# Nanobody design against an AraC effector-binding domain-containing protein from Thalassotalea marina

Target sequence: MPIEQEKFTVSIINLPDIQVATLRHIGDPNNVMTTVGKFIEWRRQYHTPPSVSDTYNLLYADPDDVEPQDYQFDICAQTDQPIENQDYGVFTQKIAGGRYAMLKFTGPDSQLSYPLSYLYGTWLEQQGHELRDAPCVIKRIKMFPDVPHHLTEIEILLPIN

Starting nanobody, numbered sequentially rather than by an antibody scheme: QVQLQESGGGLVQAGGSLRLSCAASGSISRFFFMGWYRQAPGKQRELVAVIRGTNALYADSVKGRFTISRDNAKNTVYLQMDSLRPEDTAVYYCNALELGPSPRLYWGQGTQVTVSS

Modelled complex:
């Protein structure tokens, strides 16, 4: 019995299309916190705080893995309505619906390689599922500073066929 | 296309050491993580270690004996294996996760490690 399988519970779920308000950072990773701060202010002004709007990230790249000018980081908030005002550069996009493998993970983002290595390297092969041509999605459930980093909770959503 | 090539395997006596290397080549971005799995005869492939940036995670069975490290400039991952035991005998595979709009996990072809008593 593989030890990794007993440490993680993976569910297969079906999601609808999720409409998200997005602030996209393109460029030097050292400026990401400015973009994060801008989005937090937008959420406060437009009444989309995490308590009423789910928070998502799309996993495109690690900042160490690309040239600074090519780095992209999408900060997303679920919204029921299209964005009417783009003063902050916030735009609407969709996280495509369909089948997802979902893994709940408690711990800091510095440890994400463990659940991701399990999903991509062990779970997919053992279960025989195929990846969709779409990015991996992180749903943020409990976030710093509301909880300490070691108690941060996420759902890792791996799009599958 | 990305190719991963392991090296450094071989025969070693119990208590000995080996250092595995895995180099990525081809039309590649840098990887989100790189890691090592192993498969002993008749067993399922199991995670040994994974590294993202400077953050390393280890299987309980190898903590304190194995060290994973990464040279991002060379897209190379290493596994230093100390205090080797016969139970460490396996084919060792490296892997690397490329993130992006279409994530992909790449695997090497494996290198044999045999630990004699």
């Amino acid at each position: 019995m593989p030890i990794e399988q007993e440490k993680f519970t993976v569910s297969i779920i079906n999601l609808p299309d999720i409409q998200v308000a997005t602030l996209r950072h393109i460029g030097d990773p050292n400026n990401v916190m400015t973009t994060v701060g801008k989005f937090i202010e937008w959420r406060r002004q437009y009444h989309t705080p995490p308590s009423v709007s789910d928070t998502y990230n799309l996993l495109y790249a690690d900042p160490d893995d690309v040239e600074p000018q090519d780095y992209q980081f999408d900060i997303c908030a679920q919204t029921d309505q299209p964005i009417e005002n783009q003063d902050y550069g916030v735009f609407t996009q969709k996280i495509a619906g369909g089948r997802y493998a979902m893994l709940k993970f408690t711990g800091p983002d510095s440890q994400l390689s463990y659940p991701l290595s399990y999903l991509y390297g062990t779970w997919l092969e053992q279960q025989g599922h195929e990846l969709r041509d779409a990015p991996c999605v992180i749903k943020r459930i409990k976030m710093f500073p509301d909880v300490p980093h070691h108690l941060t909770e996420i759902e890792i959503l791996l799009p599958i066929n | 296309q990305v190719q991963l090539q392991e090296s450094g395997g071989g025969l070693v006596q119990a208590g000995g050491s080996l250092r595995l290397s895995c180099a990525a080549s081809g039309s590649i971005s840098r990887f989100f993580f790189m890691g090592w799995y192993r498969q002993a005869p008749g067993k399922q492939r199991e995670l040994v270690a994974v590294i993202r940036g400077t953050n390393a995670l280890y299987a309980d069975s190898v903590k304190g004996r194995f060290t994973i490290s990464r040279d991002n400039a060379k897209n190379t991952v290493y596994l230093q294996m100390d205090s080797l035991r016969p139970e460490d005998t396996a084919v060792y595979y490296c892997n690397a996760l490329e993130l992006g709009p279409s994530p992909r996990l790449y695997w090497g072809q494996g290198t044999q490690v045999t630990v004699s008593s």

All structures and all effects of sequence changes described here were predicted by computer, not measured.

## 1. L99M

In the starting design, the first template, CDR3 residue Leu99 lay against the target's loop residues Leu59, Tyr60 and Ala61. Changing it to methionine left predicted affinity about the same, and the template stood. Met99 kept the first two contacts but lost Ala61, suggesting that a flexible hydrophobic chain of similar size was an adequate substitute.

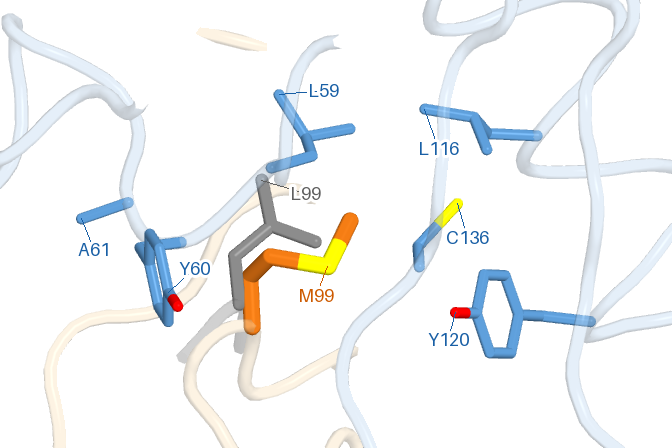
L99M near the target's Leu59, Tyr60 and Ala61, with the old side chain gray, the new one orange and target residues blue. The close-ups each come from a single predicted structure, whose polar contacts are dashed; some don't hold up in repeat predictions, and the text doesn't count them.

## 2. S29F and F32W

Both changes enlarged CDR1 side chains. Ser29 only grazed the target's Asp65, while Phe32 rested on its Asp62 and Leu116. Predicted affinity was lower, and the pair was dropped. The variant could not be placed reliably on the target. Extra bulk may have crowded the interface, but neither change could be blamed individually.

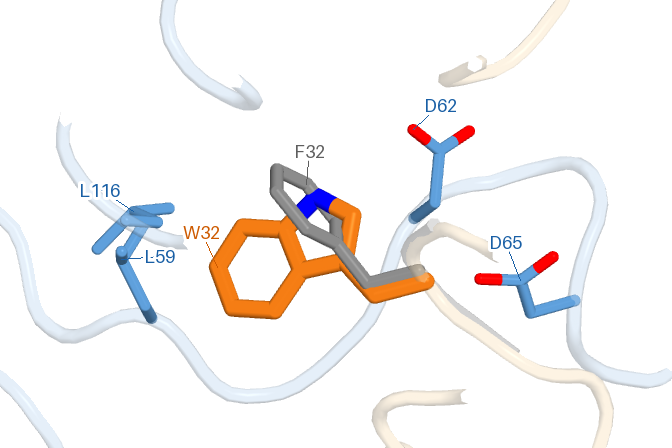
F32W, laid onto the template's pose, with the target's Leu59, Asp62, Asp65 and Leu116.

## 3. L99V

Valine shortened the CDR3 leucine that touched the target's Leu59, Tyr60 and Ala61. This lowered predicted affinity, so leucine stayed. No dependable binding geometry emerged, though with one carbon fewer, valine may have been too small to fill the space against the target loop.

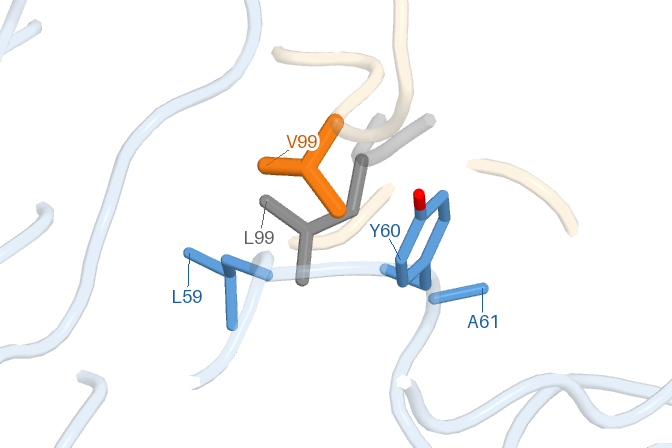
L99V beside the target's Leu59, Tyr60 and Ala61.

## 4. L99K, G100V and P101D

Three consecutive CDR3 residues changed together. Leu99 had covered the target's Leu59 to Ala61, Gly100 had formed a backbone-to-backbone hydrogen bond with the target's Tyr60, and Pro101 had leaned on that tyrosine. Predicted affinity was far lower, and all three changes were discarded. The modelled placement was uncertain. Two charges at nonpolar contacts and the loss of glycine's backbone freedom were all plausible causes.

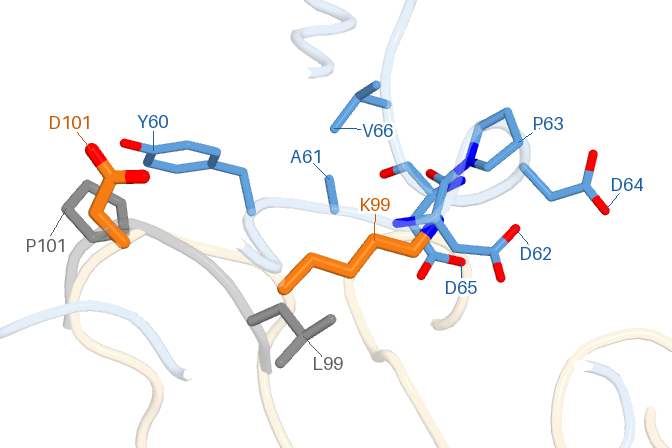
P101D and L99K, laid onto the template's pose, with the target's loop from Tyr60 to Val66.

## 5. L99F and G100R

An aromatic ring replaced Leu99, which met the target's Leu59, Tyr60 and Ala61, and arginine replaced Gly100, whose backbone bonded to that of Tyr60. The variant had lower predicted affinity and was set aside. Its position on the target was unresolved. One or both larger side chains may have hindered the close approach of the two loops.

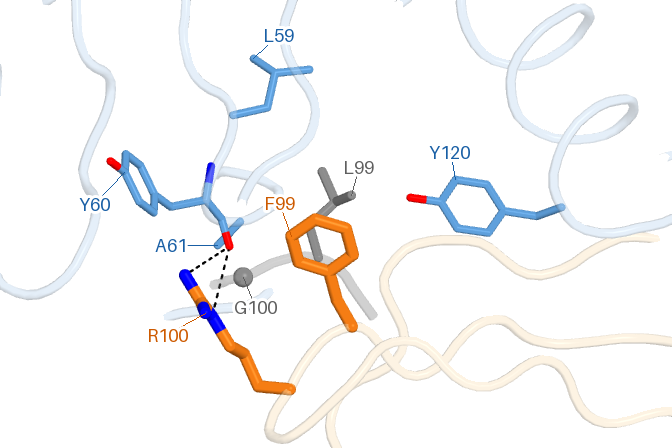
L99F and G100R with the target's Leu59, Tyr60, Ala61 and Tyr120.

## 6. R30N and L57F

Arg30 in CDR1 made only glancing contact with the target's Asp64, Asp65 and Val66, and Leu57 in CDR2 sat against its helical Tyr114. With asparagine and phenylalanine in their places, predicted affinity was higher, and this variant became the template. Asn30 settled against Val66, while Phe57 kept the Tyr114 contact. A ring probably offered that tyrosine a broader surface, although this step alone could not divide the credit.

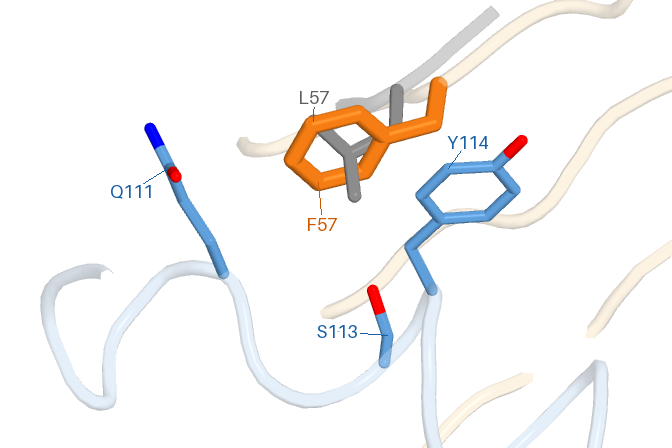
L57F beside the target's Gln111, Ser113 and Tyr114.

## 7. F32W

Tryptophan was now tried alone at CDR1 position 32, where phenylalanine touched the target's Asp62, Leu112 and Leu116. Predicted affinity fell far below the template's, and Phe32 was retained. No trustworthy complex was obtained. The space between the target's loop and helix seemed to accommodate a single ring but not the larger indole.

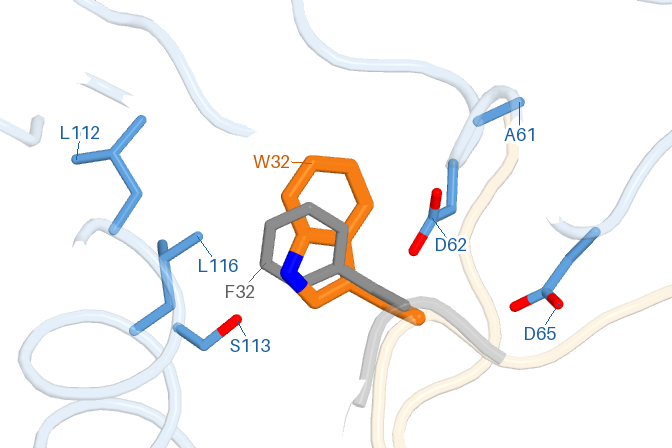
F32W among the target's Ala61, Asp62, Asp65, Leu112, Ser113 and Leu116.

## 8. L99I

In the current template, Leu99 of CDR3 reached only the target's Ala61. Changing it to its isomer isoleucine gave higher predicted affinity and a new template. Ile99 touched the target's Leu59 and Tyr60 as well as Ala61. Since valine had done worse than leucine and methionine no better, the site appeared to favor branching near the backbone only when leucine's volume was kept.

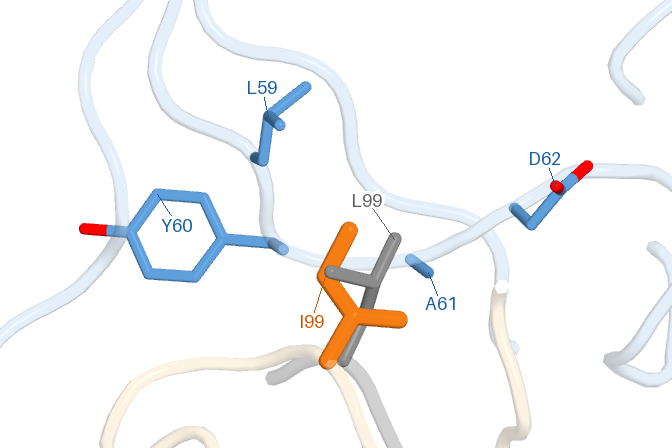
L99I against the target's Leu59, Tyr60, Ala61 and Asp62.

## 9. F33N

Phe33 in CDR1 lay across Ser113, Leu116 and Ser117 on the target's helix. Asparagine there made predicted affinity far lower and was not adopted. The variant's docking was too uncertain to interpret, but a small polar amide would be expected to cover this surface poorly, particularly the leucine.

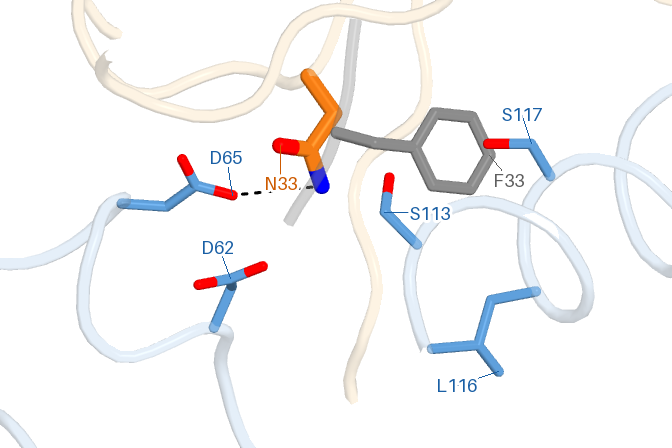
F33N with the target's Asp62, Asp65, Ser113, Leu116 and Ser117.

## 10. N30R

This change restored the original arginine in CDR1, where Asn30 touched the target's Val66. Predicted affinity was essentially unchanged, and the template kept asparagine. Arg30 merely brushed the target's Asp65, and the salt bridge between that aspartate and the binder's framework Arg70 disappeared. The neutral result suggested that L57F had supplied most of the gain in step 6.

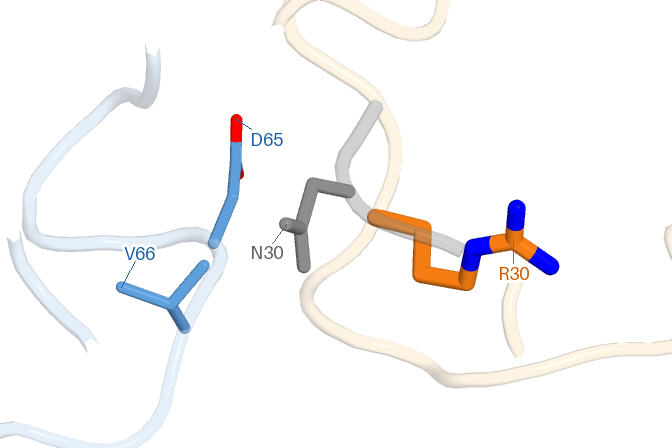
N30R near the target's Asp65 and Val66.

## 11. F31L

Phe31 in CDR1 hydrogen-bonded to the target's Asp65 through its backbone. Leucine at this position raised predicted affinity and was carried into the template. Leu31 made the same backbone bond, while the binder's Gly100 lost its bond to the target's Tyr60. These contacts did not explain the gain.

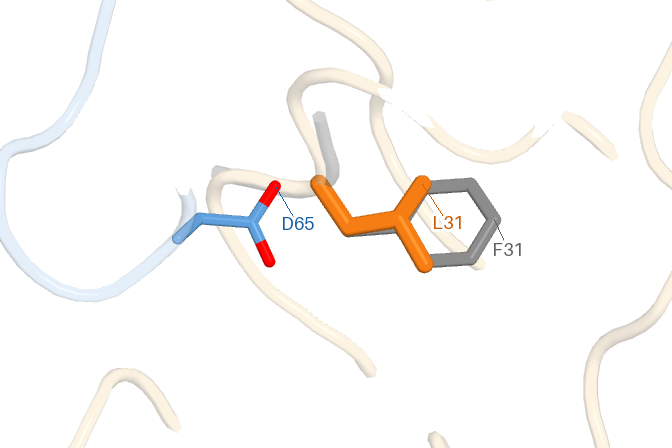
F31L beside the target's Asp65.

## 12. F33N

Asparagine was tried again at CDR1 position 33, now alongside Leu31, with Phe33 still covering the target's Ser113, Leu116 and Ser117. Predicted affinity was again far lower, so phenylalanine remained. This time Asn33 was modelled with a hydrogen bond to Ser117, but the ring's packing was gone, as were the bonds from the binder's framework Tyr37 to the backbone and side chain of the target's Thr122. One polar contact apparently could not replace a broad aromatic surface.

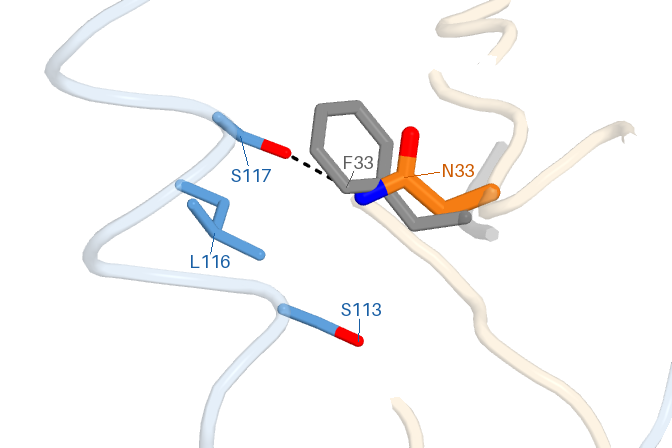
F33N facing the target's Ser113, Leu116 and Ser117.

## 13. N30R, L97Q and L105R

By now, Asn30 in CDR1 touched the target's Ala61 and made hydrogen bonds to its Tyr60 backbone and, through its own backbone, to Asp65. Leu97 and Leu105 in CDR3 both rested on the target's Tyr120. The three changes together gave far lower predicted affinity and were rejected. No binding mode was predicted with confidence. As N30R had been neutral on an earlier template, the polar replacements around Tyr120 were the likelier cause.

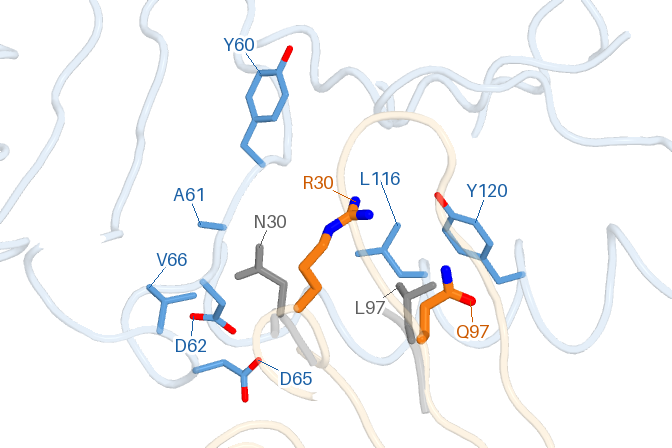
N30R and L97Q, laid onto the template's pose, with target residues including Tyr60, Asp65 and Tyr120.

## 14. V50T

Val50 in CDR2 sat against the target's Ser113 and Ser117, and threonine swapped one of its methyl groups for a hydroxyl. The result was lower predicted affinity, and valine was kept. Thr50 touched both serines but gained no hydrogen bond to the target. Its hydroxyl probably gave up contact with water without finding a new partner.

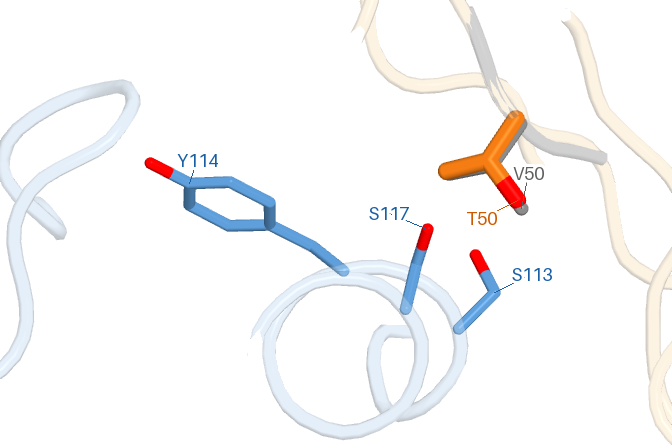
V50T beside the target's Ser113, Tyr114 and Ser117.

## 15. P101A

Alanine replaced the CDR3 proline that leaned on the target's Tyr60. Predicted affinity held about level, leaving the template as it was. Ala101 lost the tyrosine contact but formed a backbone-to-backbone hydrogen bond with the target's Ala134. Unlike proline, alanine has a backbone NH to donate, and the new bond may have offset the lost packing.

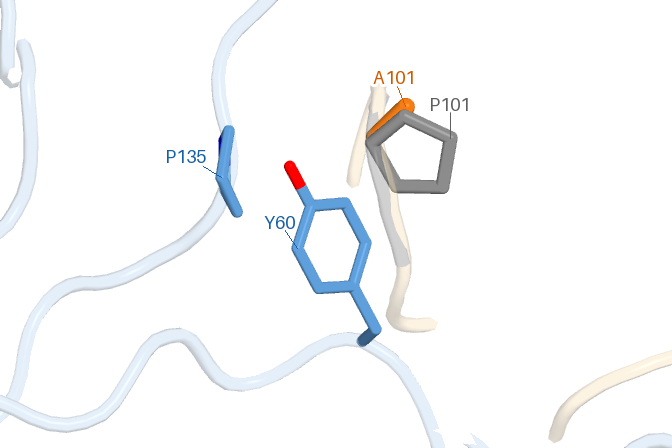
P101A with the target's Tyr60 and Pro135.

## 16. L105S

Leu105, one of the CDR3 residues against the target's Tyr120, was changed to serine. Far lower predicted affinity followed, and the change was dropped. The model could not settle on a position for this variant. Together with step 13, this suggested that Tyr120 needed a sizeable hydrophobic partner here.

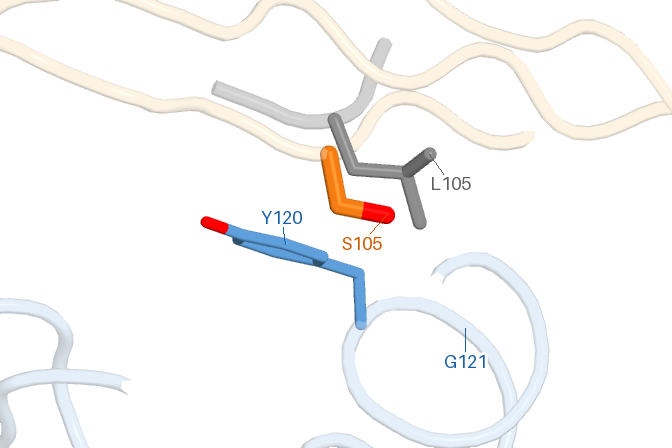
L105S next to the target's Tyr120 and Gly121.

## 17. L31F, F57L and G100S

Two reversions were combined with a CDR3 change. Leu31 bonded through its backbone to the target's Asp65, Phe57 touched its Gln111 and Tyr114, and Gly100 now shared a backbone hydrogen bond with its Leu59. Predicted affinity came out far lower, and the template was unchanged. The modelled complex was unreliable. Undoing earlier gains probably contributed, and any separate cost of serine remained unknown.

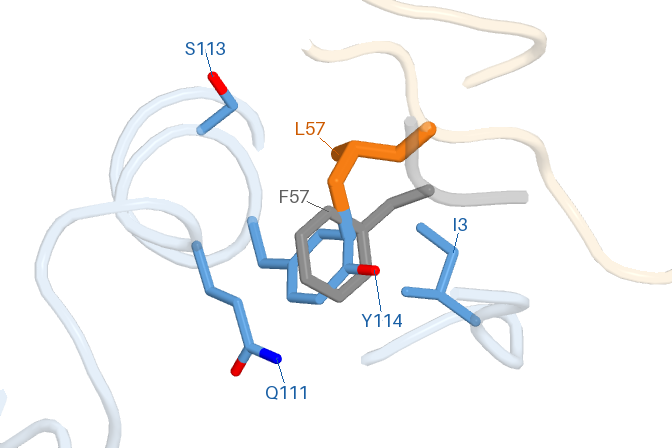
F57L with the target's Ile3, Gln111, Ser113 and Tyr114.

## 18. F57Y, P101A and S102R

Phe57 in CDR2 lay against the target's Gln111 and Tyr114. In CDR3, Pro101 touched the target's Tyr60 and Ser102 hydrogen-bonded to its Asp133. With all three changed, predicted affinity was higher, and the variant became the template.

Tyr57 both contacted Tyr114 and hydrogen-bonded to it, Ala101 again paired with the backbone of the target's Ala134, and Arg102 lay against Asp133 without a salt bridge. New hydrogen bonds also linked the binder's Asn30 to the target's Asp62 backbone, the binder's Leu47 backbone to the target's Gln5, and the binder's Trp107 to the target's Glu125. The binder's Pro103 lost contact with the target's Pro135. Because P101A alone had been neutral, the gain probably involved the tyrosine hydroxyl, the arginine's charge near an acidic residue, or the combination.

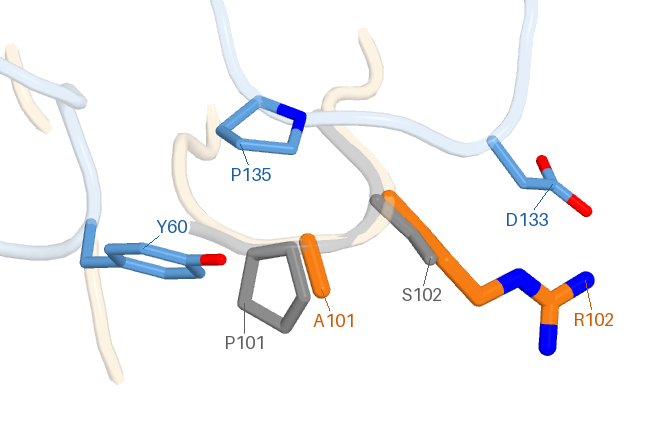
P101A and S102R with the target's Tyr60, Asp133 and Pro135.

## The final design

The best design was the step 18 variant, which differed from the start by R30N, F31L, L57Y, L99I, P101A and S102R. Its predicted affinity was far higher than the start's, and its interface was modelled with confidence.

Final sequence: QVQLQESGGGLVQAGGSLRLSCAASGSISNLFFMGWYRQAPGKQRELVAVIRGTNAYYADSVKGRFTISRDNAKNTVYLQMDSLRPEDTAVYYCNALEIGARPRLYWGQGTQVTVSS

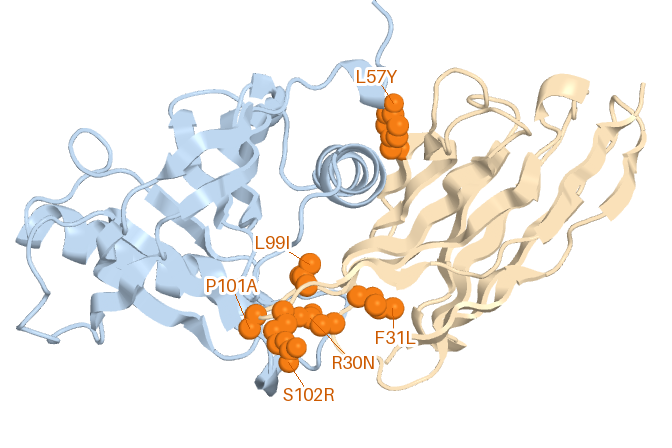
The final complex, with the target pale blue, the binder pale orange and side chains that differ from the start as orange spheres.

## What the predictions favored

The predictions favored hydrophobic side chains of the right size along the target's helix from Leu112 to Tyr120. The binder's Phe32 and Phe33 covered the target's Leu116, Val50 met its Ser113 and Ser117, and Leu97, Pro103 and Leu105 surrounded its Tyr120. Opposite the target's Tyr114, binder position 57 did best with an aromatic ring, although every change there came with others.

Against the target's Leu59 to Asp62 loop, isoleucine was the best residue tried at binder position 99. Gly100 supplied a backbone hydrogen bond and was never replaced alone. Leucine beat phenylalanine at binder position 31 for unclear reasons, while positions 30 and 101 tolerated alternatives.

Polar contacts completed the modelled interface, though these were never tested directly. The binder's Arg52 and Arg70 formed salt bridges with the target's Asp62 and Asp65, and its framework Tyr37, Gln44 and Trp107 hydrogen-bonded to the target's Thr122, Gln126 and Glu125, respectively.

The predictions argued against tryptophan at binder position 32, valine at 99, and polar replacements at 33, 50 and 105, even when one gained a hydrogen bond.